The chemical problem at this site is how to cover a greasy surface that has positive charges set into it. The target is a DapH/DapD/GlmU-related protein from Actinomycetes, and the site is its N-terminal stretch, where helical leucines, valine and alanine lie among lysines and arginines. Facing it is a 63-residue minibinder, with two helices joined by a loop. All structures and binding effects described here come from computation, and none has been measured.

Target sequence: MFLVTIAKRILFNRLPETKRVRMWPSLGQVGSDVRLTGYPNFGSEPFLIEIGSHVTISANVAFVNHDGGARVFRDASPNLHVYNRISVGSHVFIGMGTIILPGVTIGDRCVIGAGSVVTRDIPDGSVAVGVPCRVIKSIDEYETGVRLKGIDWPIGQYDESWRRKLLSLYPSPAVSKQRHT

Starting binder: SRRRRMKLIALLEQLVKMMAAILDFIKVVGQSEDSDEEEKRKFRRVEKAFKEVERLDEEIKKE

Co-folded model of the target and the binder:
């Protein structure tokens, strides 16, 4: 068990982010340009998951297609199981550590904040965060803030010049102080 | 025991086969924008290798 887990992580890390999803051929419909930036948890029913195009899924995002809580009724209903689908639209970003519950649809053009627990549908064009996950602003409002605070940097040039640029933009308070006297 | 030692040797052989299957899959994935039959066939070899390593590991633990 442990050896196969390590092998799966090695395989995952060796693949380009947009090709990692091919390690789960049992997923339902999957669009183009789906990027897995870290290892996901597609659970035991990946065939109940649909993902659109231009989707980024961060590390430790869990897709929960079944409600195991049904097991508390096992004495009276020993074979009771609860399943549902999960659908993710196109142009979606899902932050690391997000948990998506059964039956949820995340619409198009959405940003889901890291560590969210998505218990209900997220409408198109939403930025949603939290536990439970709630819409906090429109994607258009979010875009305005991103363009105000963002920087342009060449994709793939994450070298020493990039490091120096970031440190200059976001200096440590201790580093930015002059010695007194 | 000799039986446990022989199972450990078999596990090592399967680990080598697993890594070879993984490397073959990685090569072919880099050559295509879309999944094709060759890629799927190579991934099935990877899945088979995962299952065989798990089976041997479980047999060794039962000893």
């Amino acid at each position: 068990m442990f050896l196969v887990t390590i092998a799966k992580r090695i395989l995952f890390n060796r693949l380009p982010e947009t090709k990692r999803v091919r390690m789960w051929p049992s997923l339902g419909q999957v669009g183009s340009d789906v990027r897995l930036t870290g290892y996901p948890n597609f659970g035991s029913e990946p065939f109940l998951i649909e993902i659109g195009s231009h989707v980024t899924i961060s590390a430790n995002v869990a897709f929960v297609n079944h409600d195991g809580g049904a097991r508390v009724f096992r004495d009276a209903s020993p074979n009771l199981h609860v399943y549902n689908r999960i659908s993710v639209g196109s142009h979606v970003f899902i932050g690391m550590g997000t948990i998506i519950l059964p039956g949820v649809t995340i619409g198009d053009r959405c940003v889901i904040g890291a560590g969210s627990v998505v218990t209900r549908d997220i409408p198109d064009g939403s930025v949603a965060v939290g536990v439970p996950c709630r819409v906090i602003k429109s994607i258009d409002e979010y875009e305005t803030g991103v363009r105000l605070k963002g920087i342009d940097w060449p994709i793939g040039q994450y070298d020493e010049s990039w490091r120096r640029k970031l440190l200059s933009l976001y200096p440590s308070p201790a580093v930015s102080k002059q010695r007194h006297t | 025991s000799r039986r446990r030692r022989m199972k450990l040797i078999a596990l090592l052989e399967q680990l080598v086969k697993m890594m070879a299957a993984i490397l073959d899959f990685i090569k072919v994935v880099g050559q295509s924008e879309d999944s094709d039959e060759e890629e799927k066939r190579k991934f099935r070899r990877v899945e088979k290798a995962f299952k065989e390593v798990e089976r041997l590991d479980e047999e060794i633990k039962k000893e």

The binder's first helix lies along target L3, A7, L11 and L15. Its loop meets target K19 and R22, and its second helix runs back from target M23 and P25 to V4 and M1. Each round edits the best design so far, the baseline, and is judged against it. Edited positions always belong to the binder.

Round 1 makes E39→I, in the second helix, and is predicted to weaken binding severely. The glutamate lies against target R22 and forms a salt bridge with it, which isoleucine cannot do. The edited binder has no reliable modelled placement, so blaming the lost charge pair is only an inference.

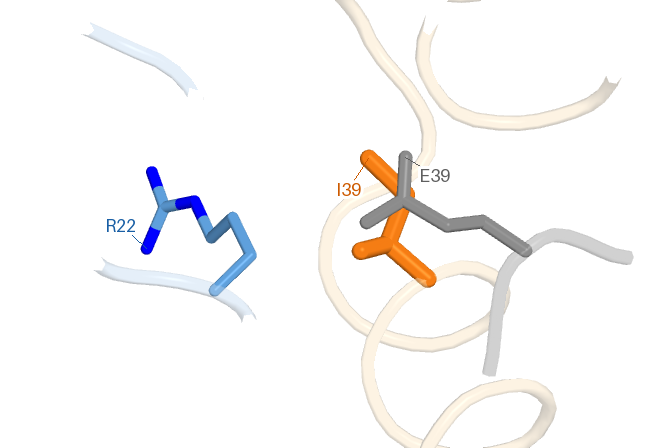
E39→I near target R22, with the old side chain in gray, the new one in orange and target residues in blue. In every panel, a dashed line is a polar contact in that particular model; a bond that most other predictions lack is treated as absent in the text.

In round 2, I22→M in the first helix is predicted to bind better. Isoleucine reaches only target L11, whereas methionine also touches A7 and I10. A longer, unbranched side chain probably settles more fully into this hydrophobic patch. M22 enters the baseline.

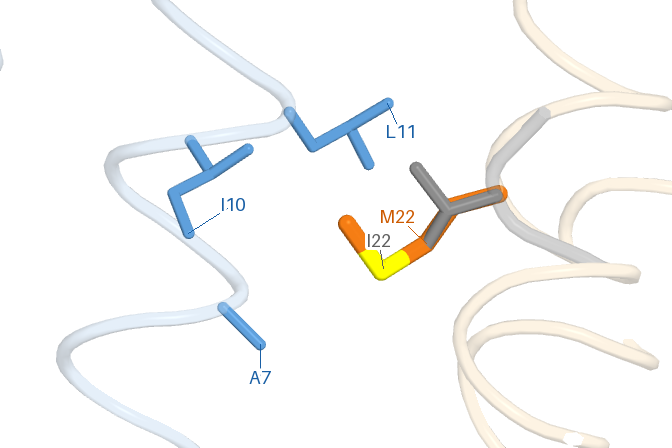
I22→M beside target A7, I10 and L11.

Round 3 combines D34→S in the loop with E54→I in the second helix, and predicted binding is reduced. Serine gives up the aspartate's glancing contact with target R22, while isoleucine touches target M1 and V4 just as glutamate does. Binder M22 also loses target I10, although new salt bridges form elsewhere. Both edits remove an acid facing a basic target, but their effects cannot be separated.

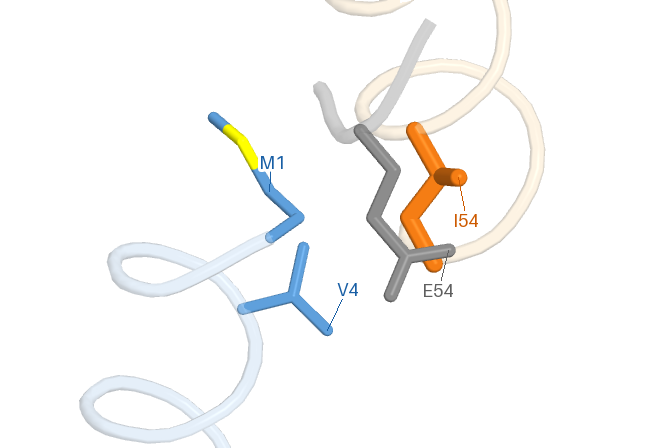
E54→I beside target M1 and V4.

Round 4 tries E54→Y alone, which is predicted to be very damaging. Tyrosine keeps the contact with target M1 but loses V4. The likely reading is that a bulky, uncharged ring suits the start of the target helix poorly.

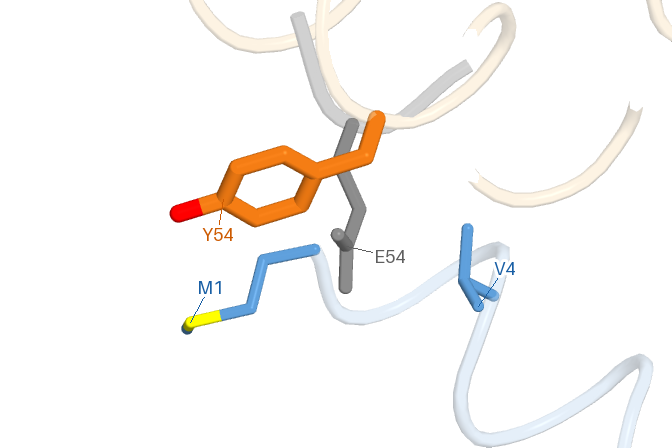
E54→Y with target M1 and V4.

With F43→Y in round 5, the binder is predicted to bind worse. This second-helix ring still rests against target M23 and P25, and its new hydroxyl donates a hydrogen bond to the M23 backbone. Meanwhile binder M22 slips off target I10, and binder E39 no longer lies against target R22. The hydrogen bond may not repay the cost of accommodating a polar group.

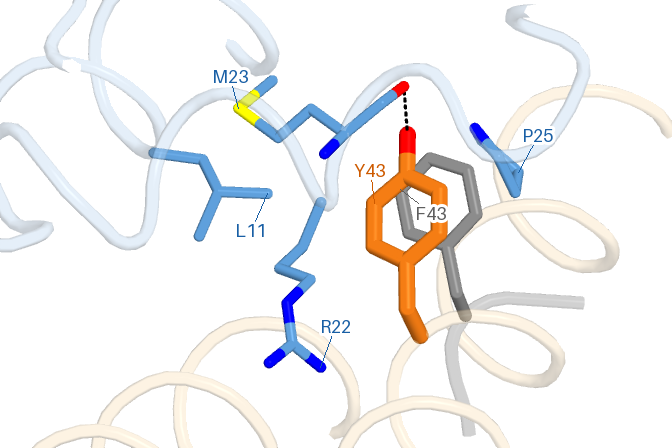
F43→Y among target L11, R22, M23 and P25.

Round 6 brings V29→G, late in the first helix, and predicted binding is sharply reduced. Valine nestles against target L15 and K19 and makes a backbone hydrogen bond to K19. Glycine only grazes that region, and the bond disappears. Removing the side chain probably costs both packing and helical stability.

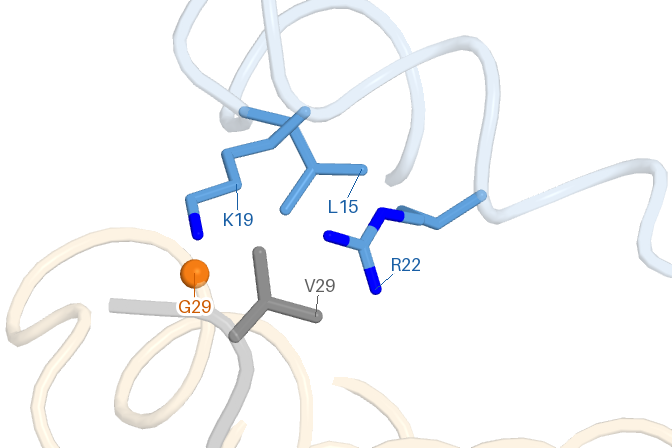
V29→G near target L15, K19 and R22.

D57→E, in round 7, is predicted to strengthen binding. From the second helix, aspartate hydrogen-bonds to the backbone of target M1. Glutamate keeps that bond, adds one to the L3 backbone and leans on L3 as well. The first turn of a helix exposes unpaired amide groups, and the extra methylene seems to bring the carboxylate within better reach of them. E57 is carried forward.

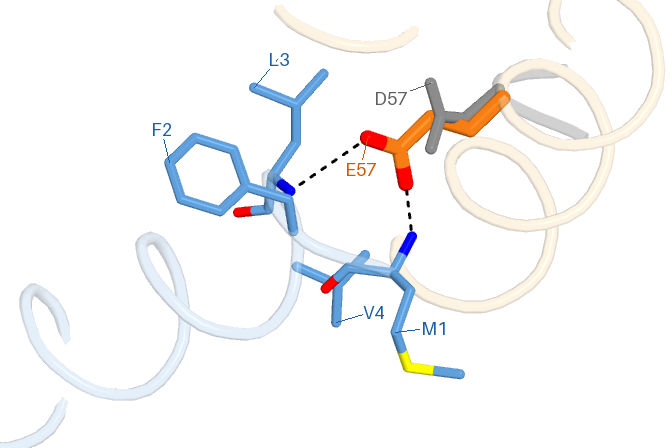
D57→E beside target M1, F2, L3 and V4.

Round 8 reverses that charge with E57→K, and the change is predicted to be damaging. The hydrogen bonds vanish, lysine merely brushes target F2, and binder L11 loses target L3. This fits a need for an acceptor here, since an ammonium group cannot accept hydrogen bonds and faces the positive end of the helix dipole.

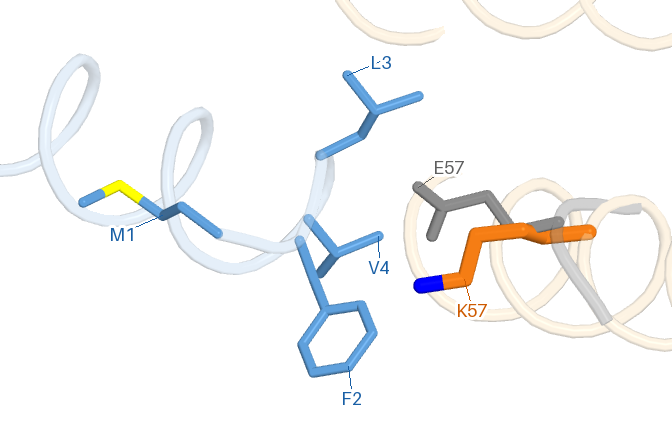
E57→K with target M1, F2, L3 and V4.

After F50→W in round 9, predicted binding is essentially unchanged. Both rings reach from the second helix to target V4 and K8, and tryptophan extends to L11 too. There seems to be room for it, but the added contact brings no clear benefit, and F50 stays.

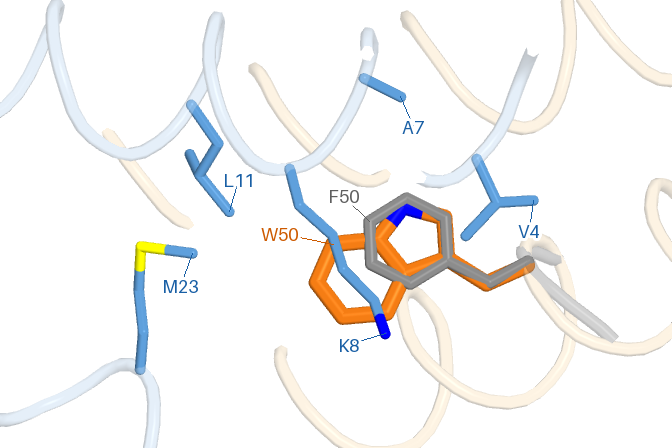
F50→W among target V4, A7, K8, L11 and M23.

Round 10 pairs F25→L in the first helix with E54→Y, and is predicted to bind far worse. In the baseline, F25 spans target L11 and R22, but leucine reaches only L11. Tyrosine again trades target V4 for M1, and binder S32 and E33 lose their backbone hydrogen bonds to target K19 and R22. Since E54→Y alone carries a large predicted penalty, this says little about leucine.

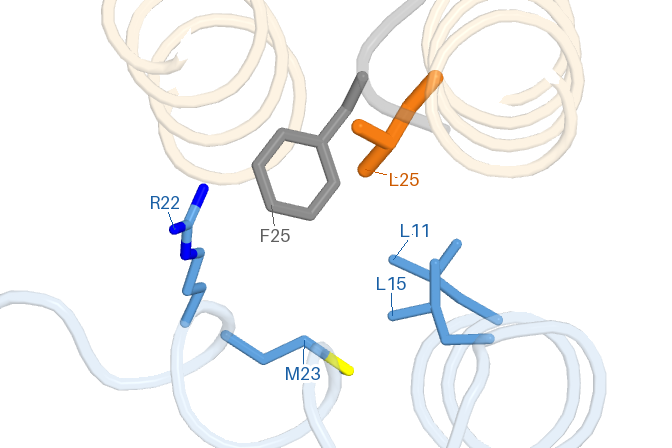
F25→L near target L11, L15, R22 and M23.

Round 11 introduces G30→K and E54→D, and predicted binding is improved. Glycine has no lasting contact with the target, whereas lysine extends from the first helix to target P16. The shorter acid at 54 retains target V4, touches M1 and hydrogen-bonds to its backbone. Binder I26 also picks up target L15. Either edit could account for the gain, and both join the baseline.

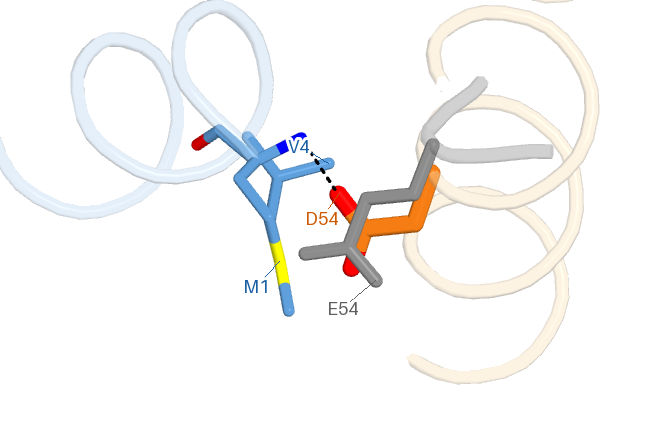
E54→D beside target M1 and V4.

In round 12, I26→V is predicted to be tolerated, with no real change in binding. Isoleucine in the first helix touches target L11, R14 and L15, while valine keeps only L15. Those lost contacts would suggest a penalty, so they do not explain the result. The baseline retains I26.

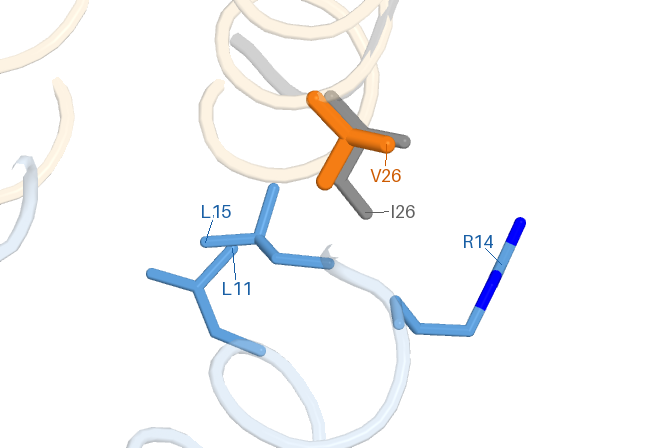
I26→V near target L11, R14 and L15.

Round 13 puts F25→W together with E57→M, a combination predicted to weaken binding. Tryptophan adds target L15 and M23 to the phenylalanine's contacts. Methionine still touches target L3 but gives up the backbone hydrogen bonds to M1, F2 and L3. Binder K30 also leaves target P16 and sits near the like charge of R14. The missing carboxylate is a plausible cause, given round 8, but tryptophan may contribute.

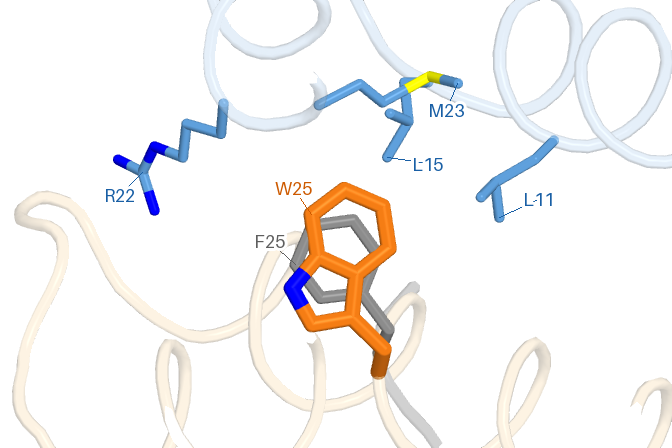
F25→W among target L11, L15, R22 and M23.

For K27→R with V29→A, in round 14, predicted binding stays about level. Neither basic side chain at 27, in the first helix, engages the target consistently. Alanine still touches target K19 but loses L15, R22 and the backbone hydrogen bond. The loop's hydrogen bonds go too, while binder D36 and E39 gain salt bridges to target R22 and K19, respectively, which may compensate. Neither edit is kept.

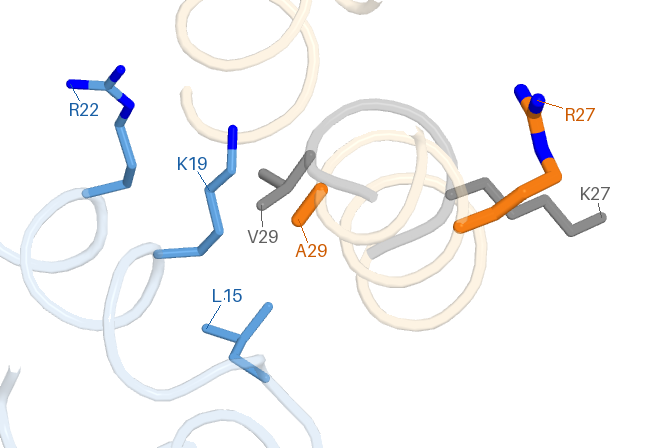
V29→A and K27→R, shown with target L15, K19 and R22.

Round 15 couples F25→Y with V29→A, and the pair is predicted to bind about as well as the baseline. Tyrosine shifts from target L11 and R22 to L15. Alanine loses the valine's packing but this time preserves the backbone hydrogen bond to target K19. Its tolerance in both pairings suggests that glycine's problem lies partly in backbone flexibility, since alanine is also small but favors a helix. The baseline stands.

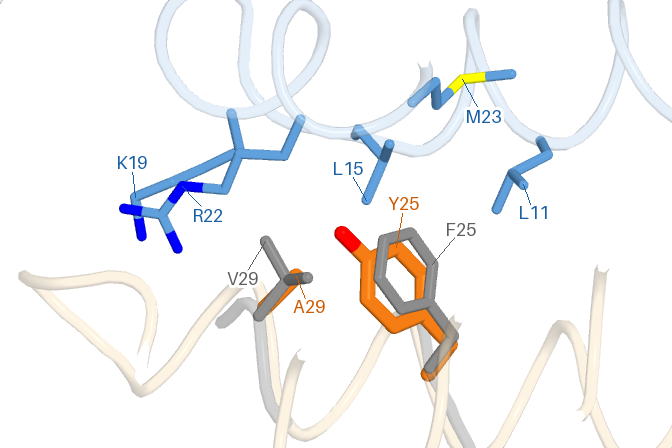
F25→Y and V29→A near target L11, L15, K19, R22 and M23.

In round 16, F25→L and D54→E together are predicted to weaken binding greatly. Leucine again keeps target L11 without reaching R22. Glutamate stays on target V4 and gains a salt bridge with K8, but surrenders M1 and its backbone hydrogen bond. Binder V29 also loses its bond to target K19. The new charge pair evidently does not rescue the design, though the loss cannot be assigned to one edit.

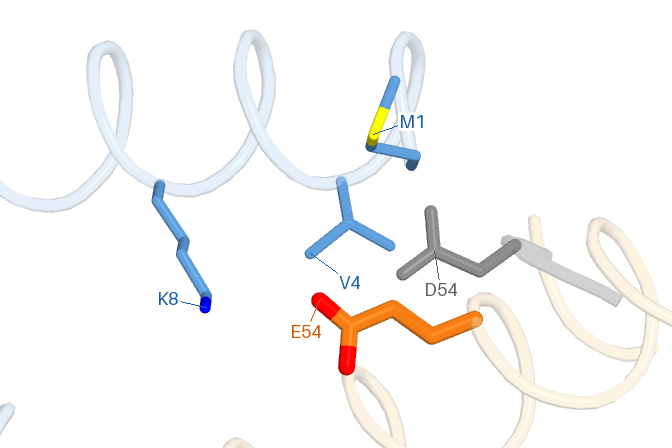
D54→E with target M1, V4 and K8.

Round 17 makes E39→Q, and the binder is predicted to bind worse. Glutamine hydrogen-bonds to target R22 in place of the salt bridge, and binder V29 and S32 lose their backbone bonds to target K19. Binder D36 pairs with R22, apparently without making up the difference. Taken with the isoleucine result, this suggests that the charge at 39 matters and a neutral polar group only partly replaces it.

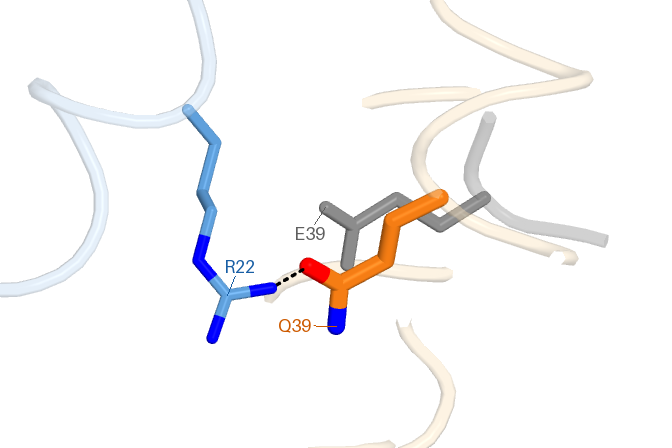
E39→Q beside target R22.

The best design overall is the one from round 11, carrying I22→M, G30→K, E54→D and D57→E. It is predicted to bind far better than the start, and its interface is modelled with confidence.

Final binder: SRRRRMKLIALLEQLVKMMAAMLDFIKVVKQSEDSDEEEKRKFRRVEKAFKEVDRLEEEIKKE

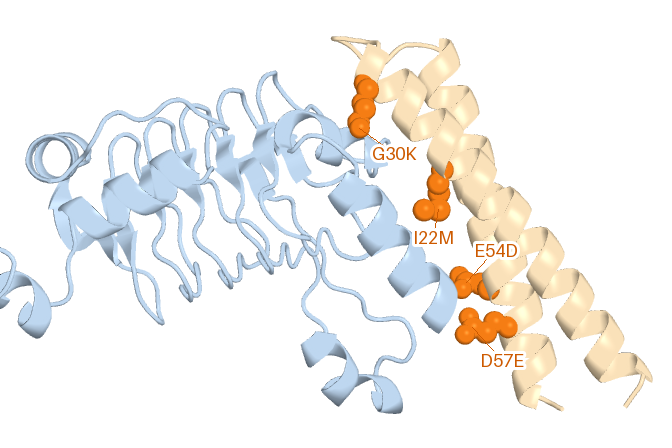
The final complex, with the target in pale blue, the binder in pale orange and side chains that differ from the start as orange spheres.

For this target, the predictions favor a hydrophobic face with an acidic anchor at each end. At one end, binder E57 and D54 meet the exposed backbone at the start of the target helix, with the evidence for glutamate at 57 being the more direct. At the other, binder E39 pairs with target R22, alongside backbone hydrogen bonds from binder V29, S32 and E33 to target K19 and R22.

Between the anchors, the models favor a flexible hydrophobic side chain, methionine, at binder 22 to cover target A7, I10 and L11, and phenylalanine at 43 against target M23 and P25. Binder L11, L15, M18 and V53 complete the face but are untested. Position 50 accepts phenylalanine or tryptophan, 26 takes isoleucine or valine, and 29 appears to manage with valine or alanine. An aromatic ring at 25 and lysine at 30 are reasonable choices, although neither position is tested alone.

The predictions argue against neutralizing binder 39, and against lysine at 57, tyrosine at 43 or 54 and glycine at 29. An added contact is not enough reason to keep an edit, because several designs gain hydrogen bonds, salt bridges or packing and are still predicted to bind no better.